The target is thioredoxin from an unclassified Chloroflexota bacterium.

Target sequence: MRGPIQVTERTFEREVLQPAVPVLVDFWASWCPSCRALAPALDEVSREEADRLKVVKIDVDRDPVLADRYGVDGLPTLILFQHGREVGRVVGALPKHALLAHFGKHLIPVSAA

Starting nanobody, numbered sequentially along the chain: QVQLQESGGGLVQAGGSLRLSCTVSGRTSSTKALGWFRQAAGKGREFVAAMIWGSGSTYHTDSVKGRFTISKDSAKNTMYLQMNSLKPEDTAVYYCAHMPSVRNPSIPSYYVNWGQGTQVTVSS

Predicted complex (target, then binder):
Amino acid sequence: MRGPIQVTERTFEREVLQPAVPVLVDFWASWCPSCRALAPALDEVSREEADRLKVVKIDVDRDPVLADRYGVDGLPTLILFQHGREVGRVVGALPKHALLAHFGKHLIPVSAA
Amino acid sequence: QVQLQESGGGLVQAGGSLRLSCTVSGRTSSTKALGWFRQAAGKGREFVAAMIWGSGSTYHTDSVKGRFTISKDSAKNTMYLQMNSLKPEDTAVYYCAHMPSVRNPSIPSYYVNWGQGTQVTVSS
């Protein structure tokens, strides 16, 4: 089980727009303290919800074009994509339970295999 | 285009306070961050503090943390730098700068527009 993967403009379509499961995108920066505070919660969500949700990260210093394209006006900004479309967003660090409460209505139910 | 106007500089005794203002005009909707930099005589330009405009998040260099406070008045498109407990080493020309993207606020080359500067002189 891996934590969130780094995504760039070159990989964005493949990693964010094309997946069948919802994709939660964390726009972040290393100089952003609340981004660091969010990271443990995202790591937990990424591991625990892996069959329902894909979590990726985009570094705004490396990809300012993507950040500008999606109107990122503060950090961290979390954007949920479903079927290639933005379906929700939050600005600021949240604890795990608040992330799941806010985005949970878009998640695919856990498979009972 | 964006224009920046600083004001509030001057001469103050050590331990005193000043409040700098930076008013943004022109295409103000492009403002993603505003920063304060300073340049002492014979030295390079140093990052002081910045605000990410939308979120209001603030960032300070270590030497001013706890003494300088950055704030805004969104209705006036104005950023403020409240400078308390001033020291002679704070003497410099202070510049306001404008960034149209959310990027590392300590990096001068990410700022595309700069004010003309306002002199702050702190006497011992």
């Amino acid at each position: 089980m891996r934590g969130p993967i780094q995504v760039t403009e070159r990989t964005f379509e493949r990693e964010v727009l094309q997946p069948a499961v919802p994709v939660l995108v964390d726009f972040w920066a290393s100089w952003c303290p609340s981004c660091r505070a969010l990271a443990p919660a995202l790591d937990e969500v990424s591991r625990e919800e892996a069959d329902r949700l894909k979590v990726v990260k985009i570094d705004v210093d490396r990809d300012p074009v993507l950040a500008d394209r999606y109107g990122v006006d503060g950090l961290p900004t979390l954007i949920l994509f479903q079927h290639g479309r933005e379906v929700g967003r939050v600005v600021g660090a949240l604890p795990k339970h608040a992330l799941l409460a806010h985005f949970g209505k878009h998640l695919i139910p856990v498979s009972a295999a | 285009q964006v224009q920046l106007q600083e004001s509030g500089g001057g001469l103050v005794q050590a331990g005193g306070s000043l409040r700098l203002s930076c008013t943004v005009s022109g295409r103000t909707s492009s403002t993603k961050a505003l920063g304060w930099f300073r340049q002492a005589a014979g030295k390079g330009r140093e990052f002081v503090a910045a605000m990410i405009w939308g979120s209001g998040s603030t960032y300070h260099t270590d030497s001013v943390k706890g003494r300088f406070t950055i704030s805004k008045d969104s209705a006036k498109n104005t950023m403020y730098l409240q400078m308390n407990s001033l020291k002679p080493e704070d003497t410099a020309v202070y510049y306001c700068a404008h960034m149209p993207s959310v990027r590392n606020p300590s990096i001068p080359s990410y700022y595309v527009n700069w004010g003309q500067g306002t002199q702050v002189t702190v006497s011992s």

Every structure here is computed, and designs are judged by a predicted interface score rather than by measured affinity.

Round 1 combines K32Q, S101P and Y110W. In the starting binder, Lys32 of CDR1 forms a salt bridge with target Asp73. In CDR3, Ser101 hydrogen-bonds to target Asp68 and Tyr110 grazes target Asp61. The variant is far inferior to the start by the score, and it cannot be placed on the target with confidence. Glutamine lacks the charge for a salt bridge, and proline has no hydroxyl and restricts the backbone, but the blame cannot be assigned to any one mutation.

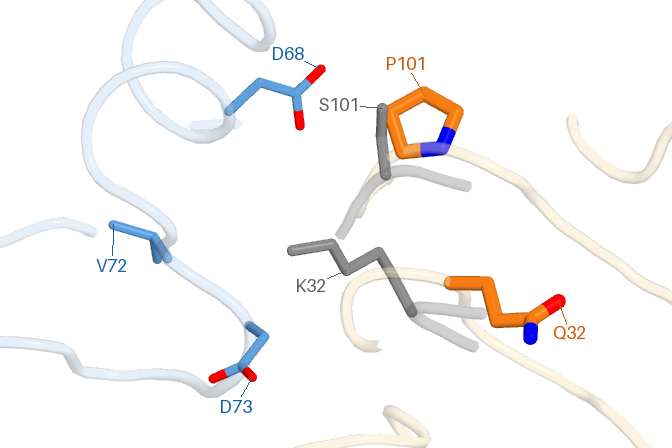
K32Q and S101P are shown with target Asp68, Val72 and Asp73, with old side chains in gray, new ones in orange and target residues in blue. These views use one predicted model apiece and draw its polar contacts as dashes; the text follows the consensus of the predictions, so the two can differ.

Round 2 tries V102Y in CDR3, where the binder's valine rests against the target's loop residues Asp73 and Leu75. By the score, the result is far inferior to the start. No reliable binding geometry emerges. A long aromatic side chain with a polar tip may be a poor fit for the space that valine occupies.

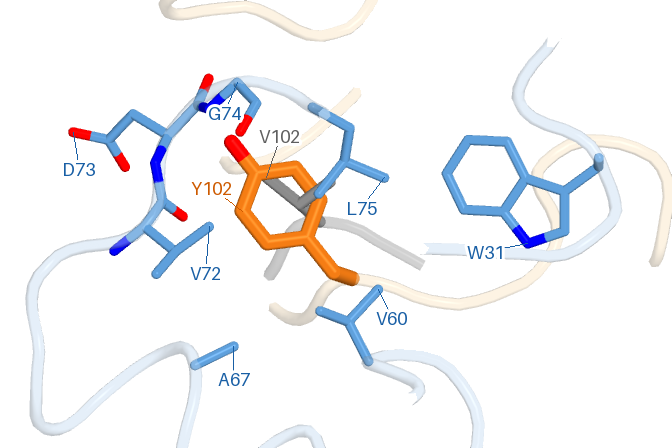
V102Y is shown with target Trp31, Val60, Ala67 and Val72 through Leu75.

Round 3 makes V102A, shortening the same valine beside target Asp73 and Leu75. This design is also far inferior by the score, and its position on the target is uncertain. Alanine probably leaves too little nonpolar surface to reach Leu75. Together with the tyrosine result, this suggests a site that is sensitive to size in both directions.

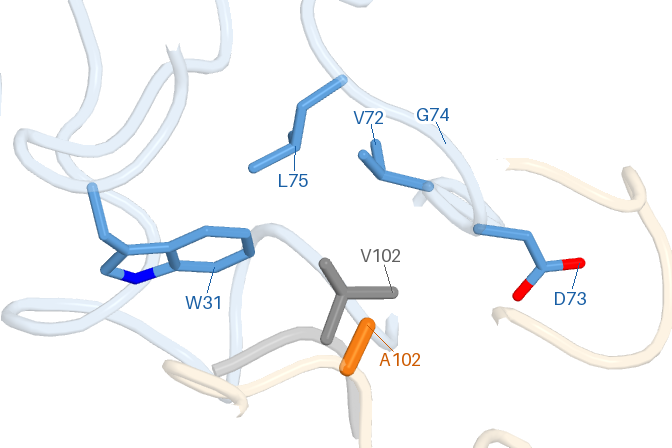
V102A is shown with target Trp31 and Val72 through Leu75.

Round 4 changes a stretch of CDR3 with R103Y, N104V and P105V. Binder Arg103 lies against target Pro64, while Asn104 and Pro105 both contact target Trp31. Asn104 also makes a backbone hydrogen bond to target Asp61. The score puts the variant far below the starting design, which remains the running best. The prediction settles on no dependable complex. Adjacent valines could reshape the turn that meets Trp31, although the mutations are not separated here.

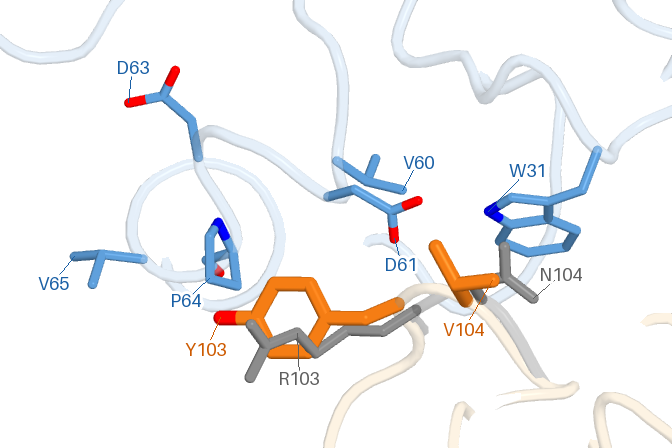
N104V and R103Y are laid onto the earlier design's pose, with target Trp31, Val60, Asp61, Asp63, Pro64 and Val65.

Round 5 introduces S101L, replacing the CDR3 serine that hydrogen-bonds to Asp68 in a target helix. The variant is superior by the score and becomes the running best. Leucine lies across target Pro64 and Asp68. Elsewhere, binder Lys32 gains a salt bridge with Asp68, binder Ser55 gains a backbone-to-backbone hydrogen bond with target Asp73, and binder Val102 loses its contact with Asp73. A likely explanation is that leucine covers a nonpolar part of the helix, while Lys32 takes over as the polar partner of Asp68.

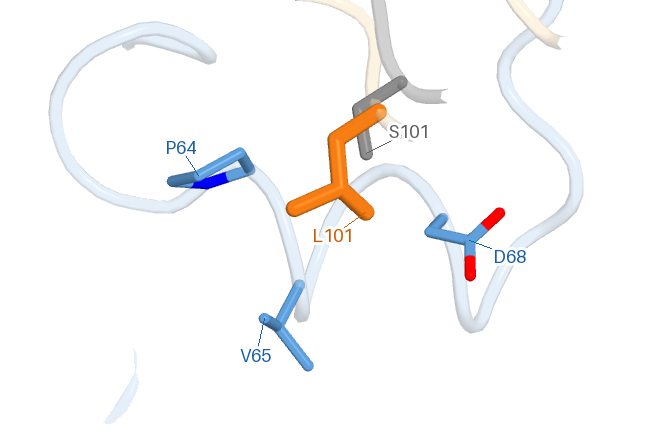
S101L is shown with target Pro64, Val65 and Asp68.

Round 6 tests L101K, exchanging the leucine that covers target Pro64 and Asp68 for a positively charged residue. It proves far inferior to the running best by the score. Lys101 forms a salt bridge with Asp68, as does binder Arg103, and binder Lys32 and Val102 gain packing against target Asp73. However, position 101 no longer contacts Pro64. Also lost are the bridge from Lys32 to Asp68 and the backbone hydrogen bonds of binder Ser55 and Asn104. The new charge pairs seem to come at the cost of a better overall arrangement.

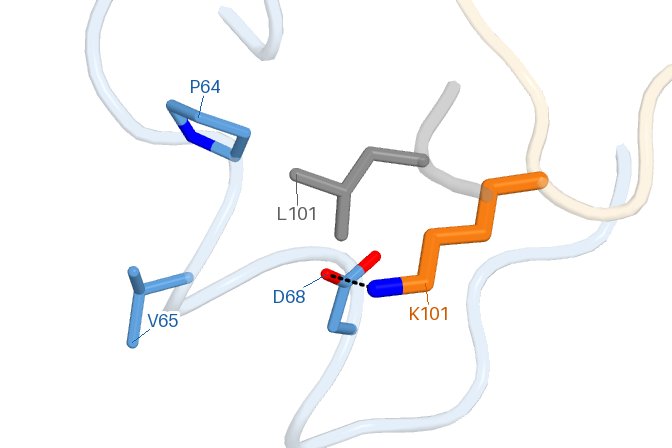
L101K is shown with target Pro64, Val65 and Asp68.

Round 7 makes L101I, putting an isomer in place of the leucine at target Pro64 and Asp68. By the score, this variant is far inferior. Isoleucine touches the same target residues, so the contacts do not explain the drop. Its branch sits closer to the backbone and may suit this part of CDR3 less well.

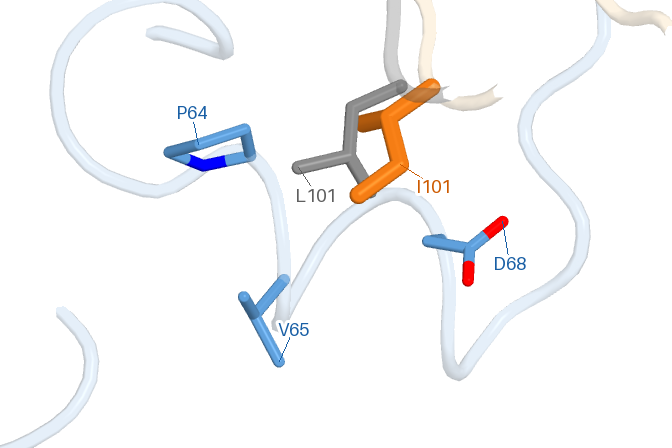
L101I is shown with target Pro64, Val65 and Asp68.

Round 8 brings together I52R, S55V and P105W. In CDR2, binder Ile52 only brushes target Asp73 and Gly74, and Ser55 hydrogen-bonds to the backbone of Asp73 through both its own backbone and its side chain. Pro105 in CDR3 sits against target Trp31. The combination is far inferior by the score and yields no trustworthy placement. Arginine and tryptophan could crowd the interface, and valine removes a hydroxyl, but their separate effects are unknown.

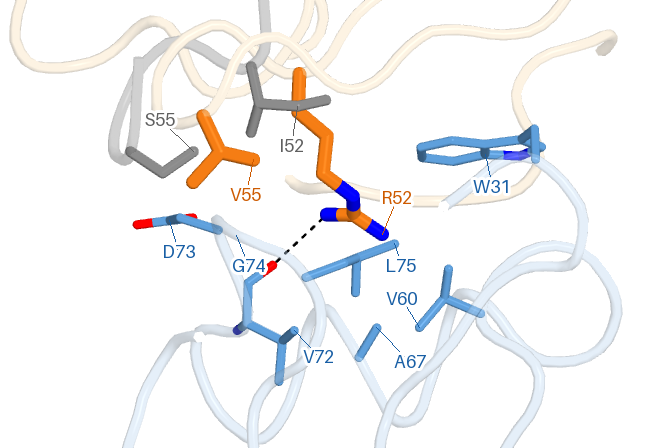
I52R and S55V are shown with target Trp31, Val60, Ala67 and Val72 through Leu75.

Round 9 tries L101M, again replacing the leucine that spans target Pro64 and Asp68. The design is inferior by the score, so leucine stays. Methionine keeps the Pro64 contact but reaches target Val65 instead of Asp68. Since both methionine and isoleucine fall short, the position appears to favor leucine's particular shape over hydrophobicity alone.

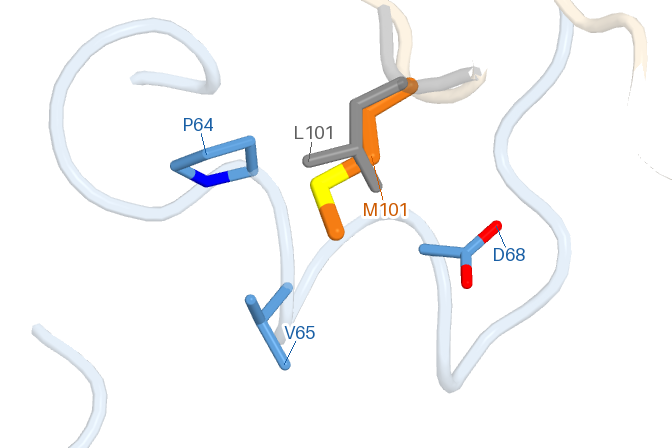
L101M is shown with target Pro64, Val65 and Asp68.

Round 10 makes V102I. In the running best, this CDR3 valine sits against target Trp31 and Leu75. The score rates the variant superior, and it becomes the running best, carrying Leu101 and Ile102. Isoleucine retains both contacts and adds one with target Asp73. Its extra carbon probably fills the space more completely while preserving the branching of valine.

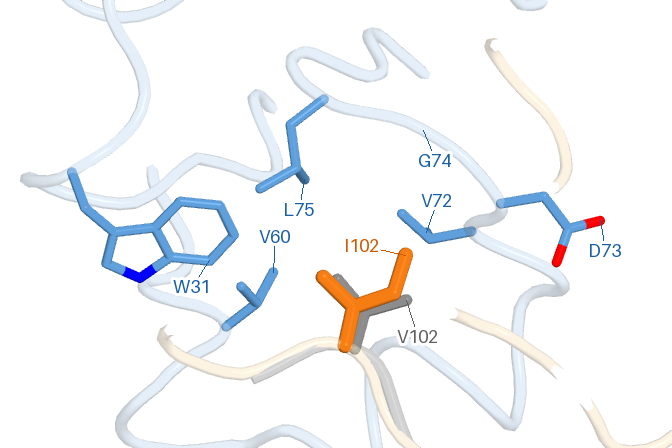
V102I is shown with target Trp31, Val60 and Val72 through Leu75.

Round 11 tests S55A in CDR2, where the serine's backbone hydrogen-bonds to the backbone of target Asp73. The variant is about level with the running best by the score, and serine is retained. Alanine makes the same hydrogen bond. The hydroxyl therefore seems dispensable, as expected for an interaction between main chains.

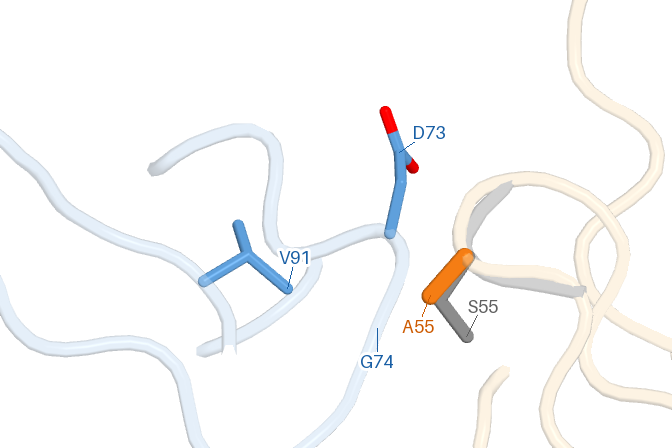
S55A is shown with target Asp73, Gly74 and Val91.

Round 12 combines K32D, G54S and R103G. Binder Lys32 now forms salt bridges with both Asp68 and Asp73 of the target, Gly54 in CDR2 skims Asp73, and Arg103 leans on target Pro64. The result is far inferior by the score, with no convincing model of the complex. An aspartate facing these acidic residues would be expected to repel them, and glycine at 103 gives up a side-chain contact and loosens CDR3. Either could matter, and a contribution from G54S cannot be excluded.

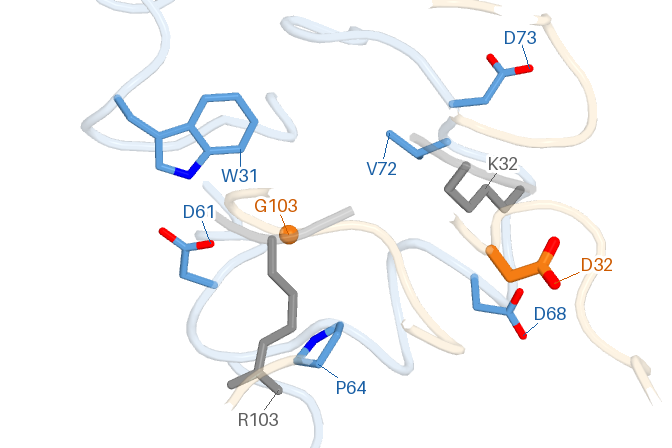
R103G and K32D are shown with target Trp31, Asp61, Pro64, Asp68, Val72 and Asp73.

Round 13 makes I102Y, replacing the isoleucine that meets target Trp31, Asp73 and Leu75. This design is far inferior to the running best by the score. Tyrosine keeps those contacts and extends to target Val72 and Gly74, while binder Arg103 gains a hydrogen bond to the backbone of target Asp61. The added contacts do not account for the decline. As in round 2, the ring may be too bulky or too polar for a site that suits a medium aliphatic side chain.

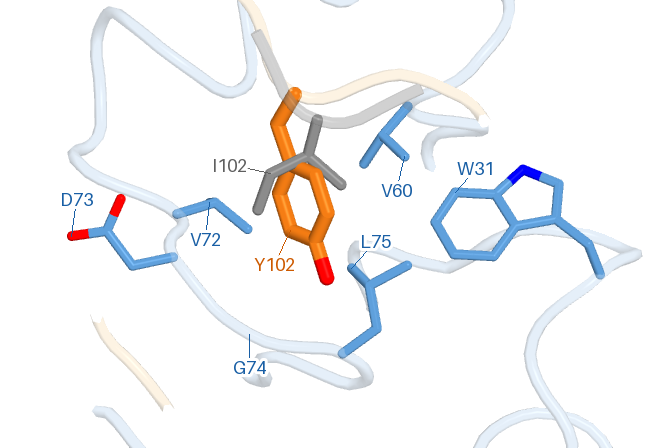
I102Y is shown with target Trp31, Val60 and Val72 through Leu75.

Round 14 introduces A33V, G54A and M99Q. Binder Ala33 in CDR1 and Met99 in CDR3 have no consistent contact with the target, and Gly54 only just reaches target Asp73. The variant is superior by the score, and all three mutations join the running best. Ala54 now presses against Asp73, while Val33 and Gln99 still make no lasting target contact. The added methyl at 54 may improve the fit, but the other mutations could act by supporting the binder's loops, so none can be credited alone.

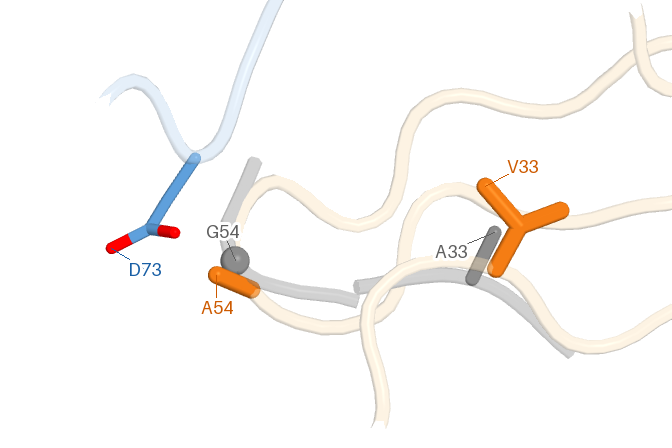
G54A and A33V are shown with target Asp73.

Round 15 tries N104Y in CDR3, where the asparagine lies against target Trp31 and makes a backbone hydrogen bond to target Asp61. The score places it far below the running best. Tyrosine preserves both interactions, leaving the loss unexplained by contacts. Asparagine readily adopts turn conformations and may help shape the loop.

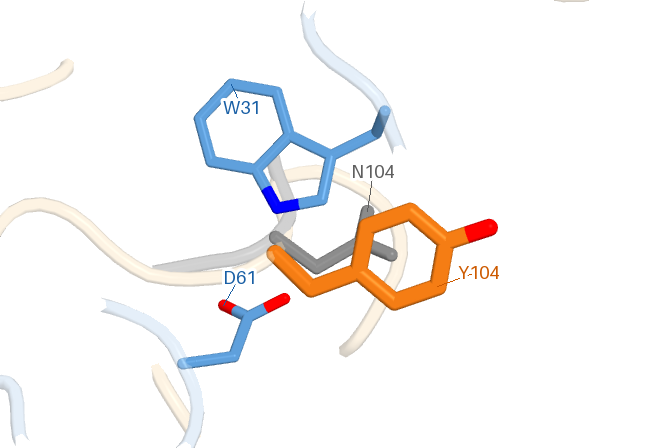
N104Y is shown with target Trp31 and Asp61.

Round 16 makes P105Q, replacing the CDR3 proline that rests on target Trp31. By the score, the variant is far inferior. Glutamine still touches Trp31, so no missing contact accounts for the result. Proline probably offers a stiffer backbone and a compact nonpolar ring that suits the face of a tryptophan.

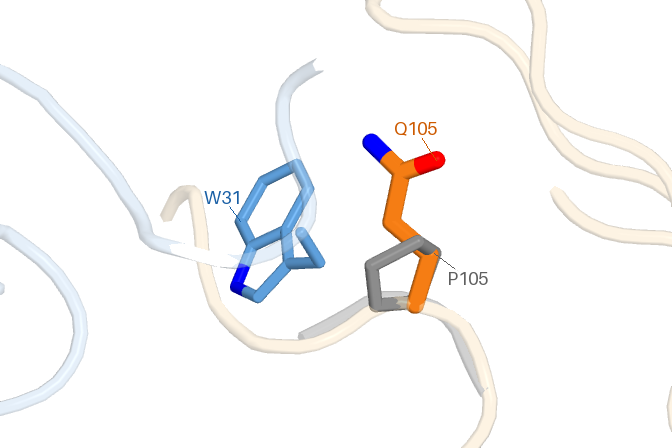
P105Q is shown with target Trp31.

The best design overall comes from round 14 and carries A33V, G54A, M99Q, S101L and V102I. It is far superior to the start by the score, and its interface is predicted with confidence.

Final sequence: QVQLQESGGGLVQAGGSLRLSCTVSGRTSSTKVLGWFRQAAGKGREFVAAMIWASGSTYHTDSVKGRFTISKDSAKNTMYLQMNSLKPEDTAVYYCAHQPLIRNPSIPSYYVNWGQGTQVTVSS

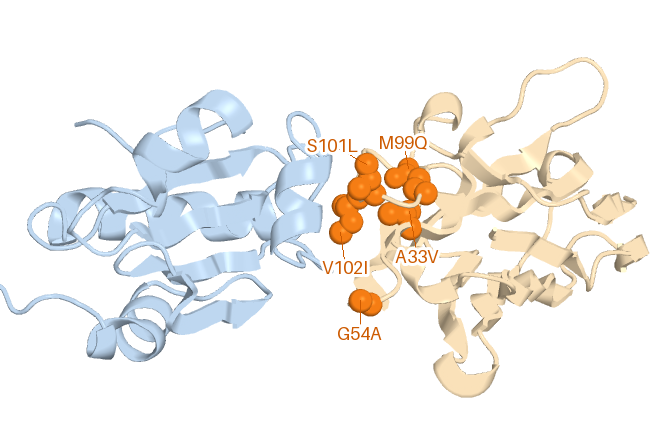
The whole final complex is shown with the target in pale blue, the binder in pale orange and the side chains that differ from the start as orange spheres.

For this target, the predictions favor closely fitted side chains around Trp31 and Leu75 and along the helix bearing Pro64 and Asp68. Binder position 101 does best with leucine, ahead of serine, lysine, isoleucine and methionine. Position 102 favors isoleucine over valine, with alanine apparently too small and tyrosine too large. Asn104 and Pro105 are worth keeping against Trp31, which binder Ile52 and Tyr59 also flank, and Arg103 adds cover for Pro64.

On the polar side, the favored design places binder Lys32 between target Asp68 and Asp73, although that lysine is only ever changed alongside other residues. It also has small residues at binder positions 54 and 55 beside Asp73, with either serine or alanine providing the backbone hydrogen bond at 55. The predictions argue against tyrosine at 102 or 104, glutamine at 105, and trading the leucine at 101 for a salt bridge, even where such changes preserve or add contacts.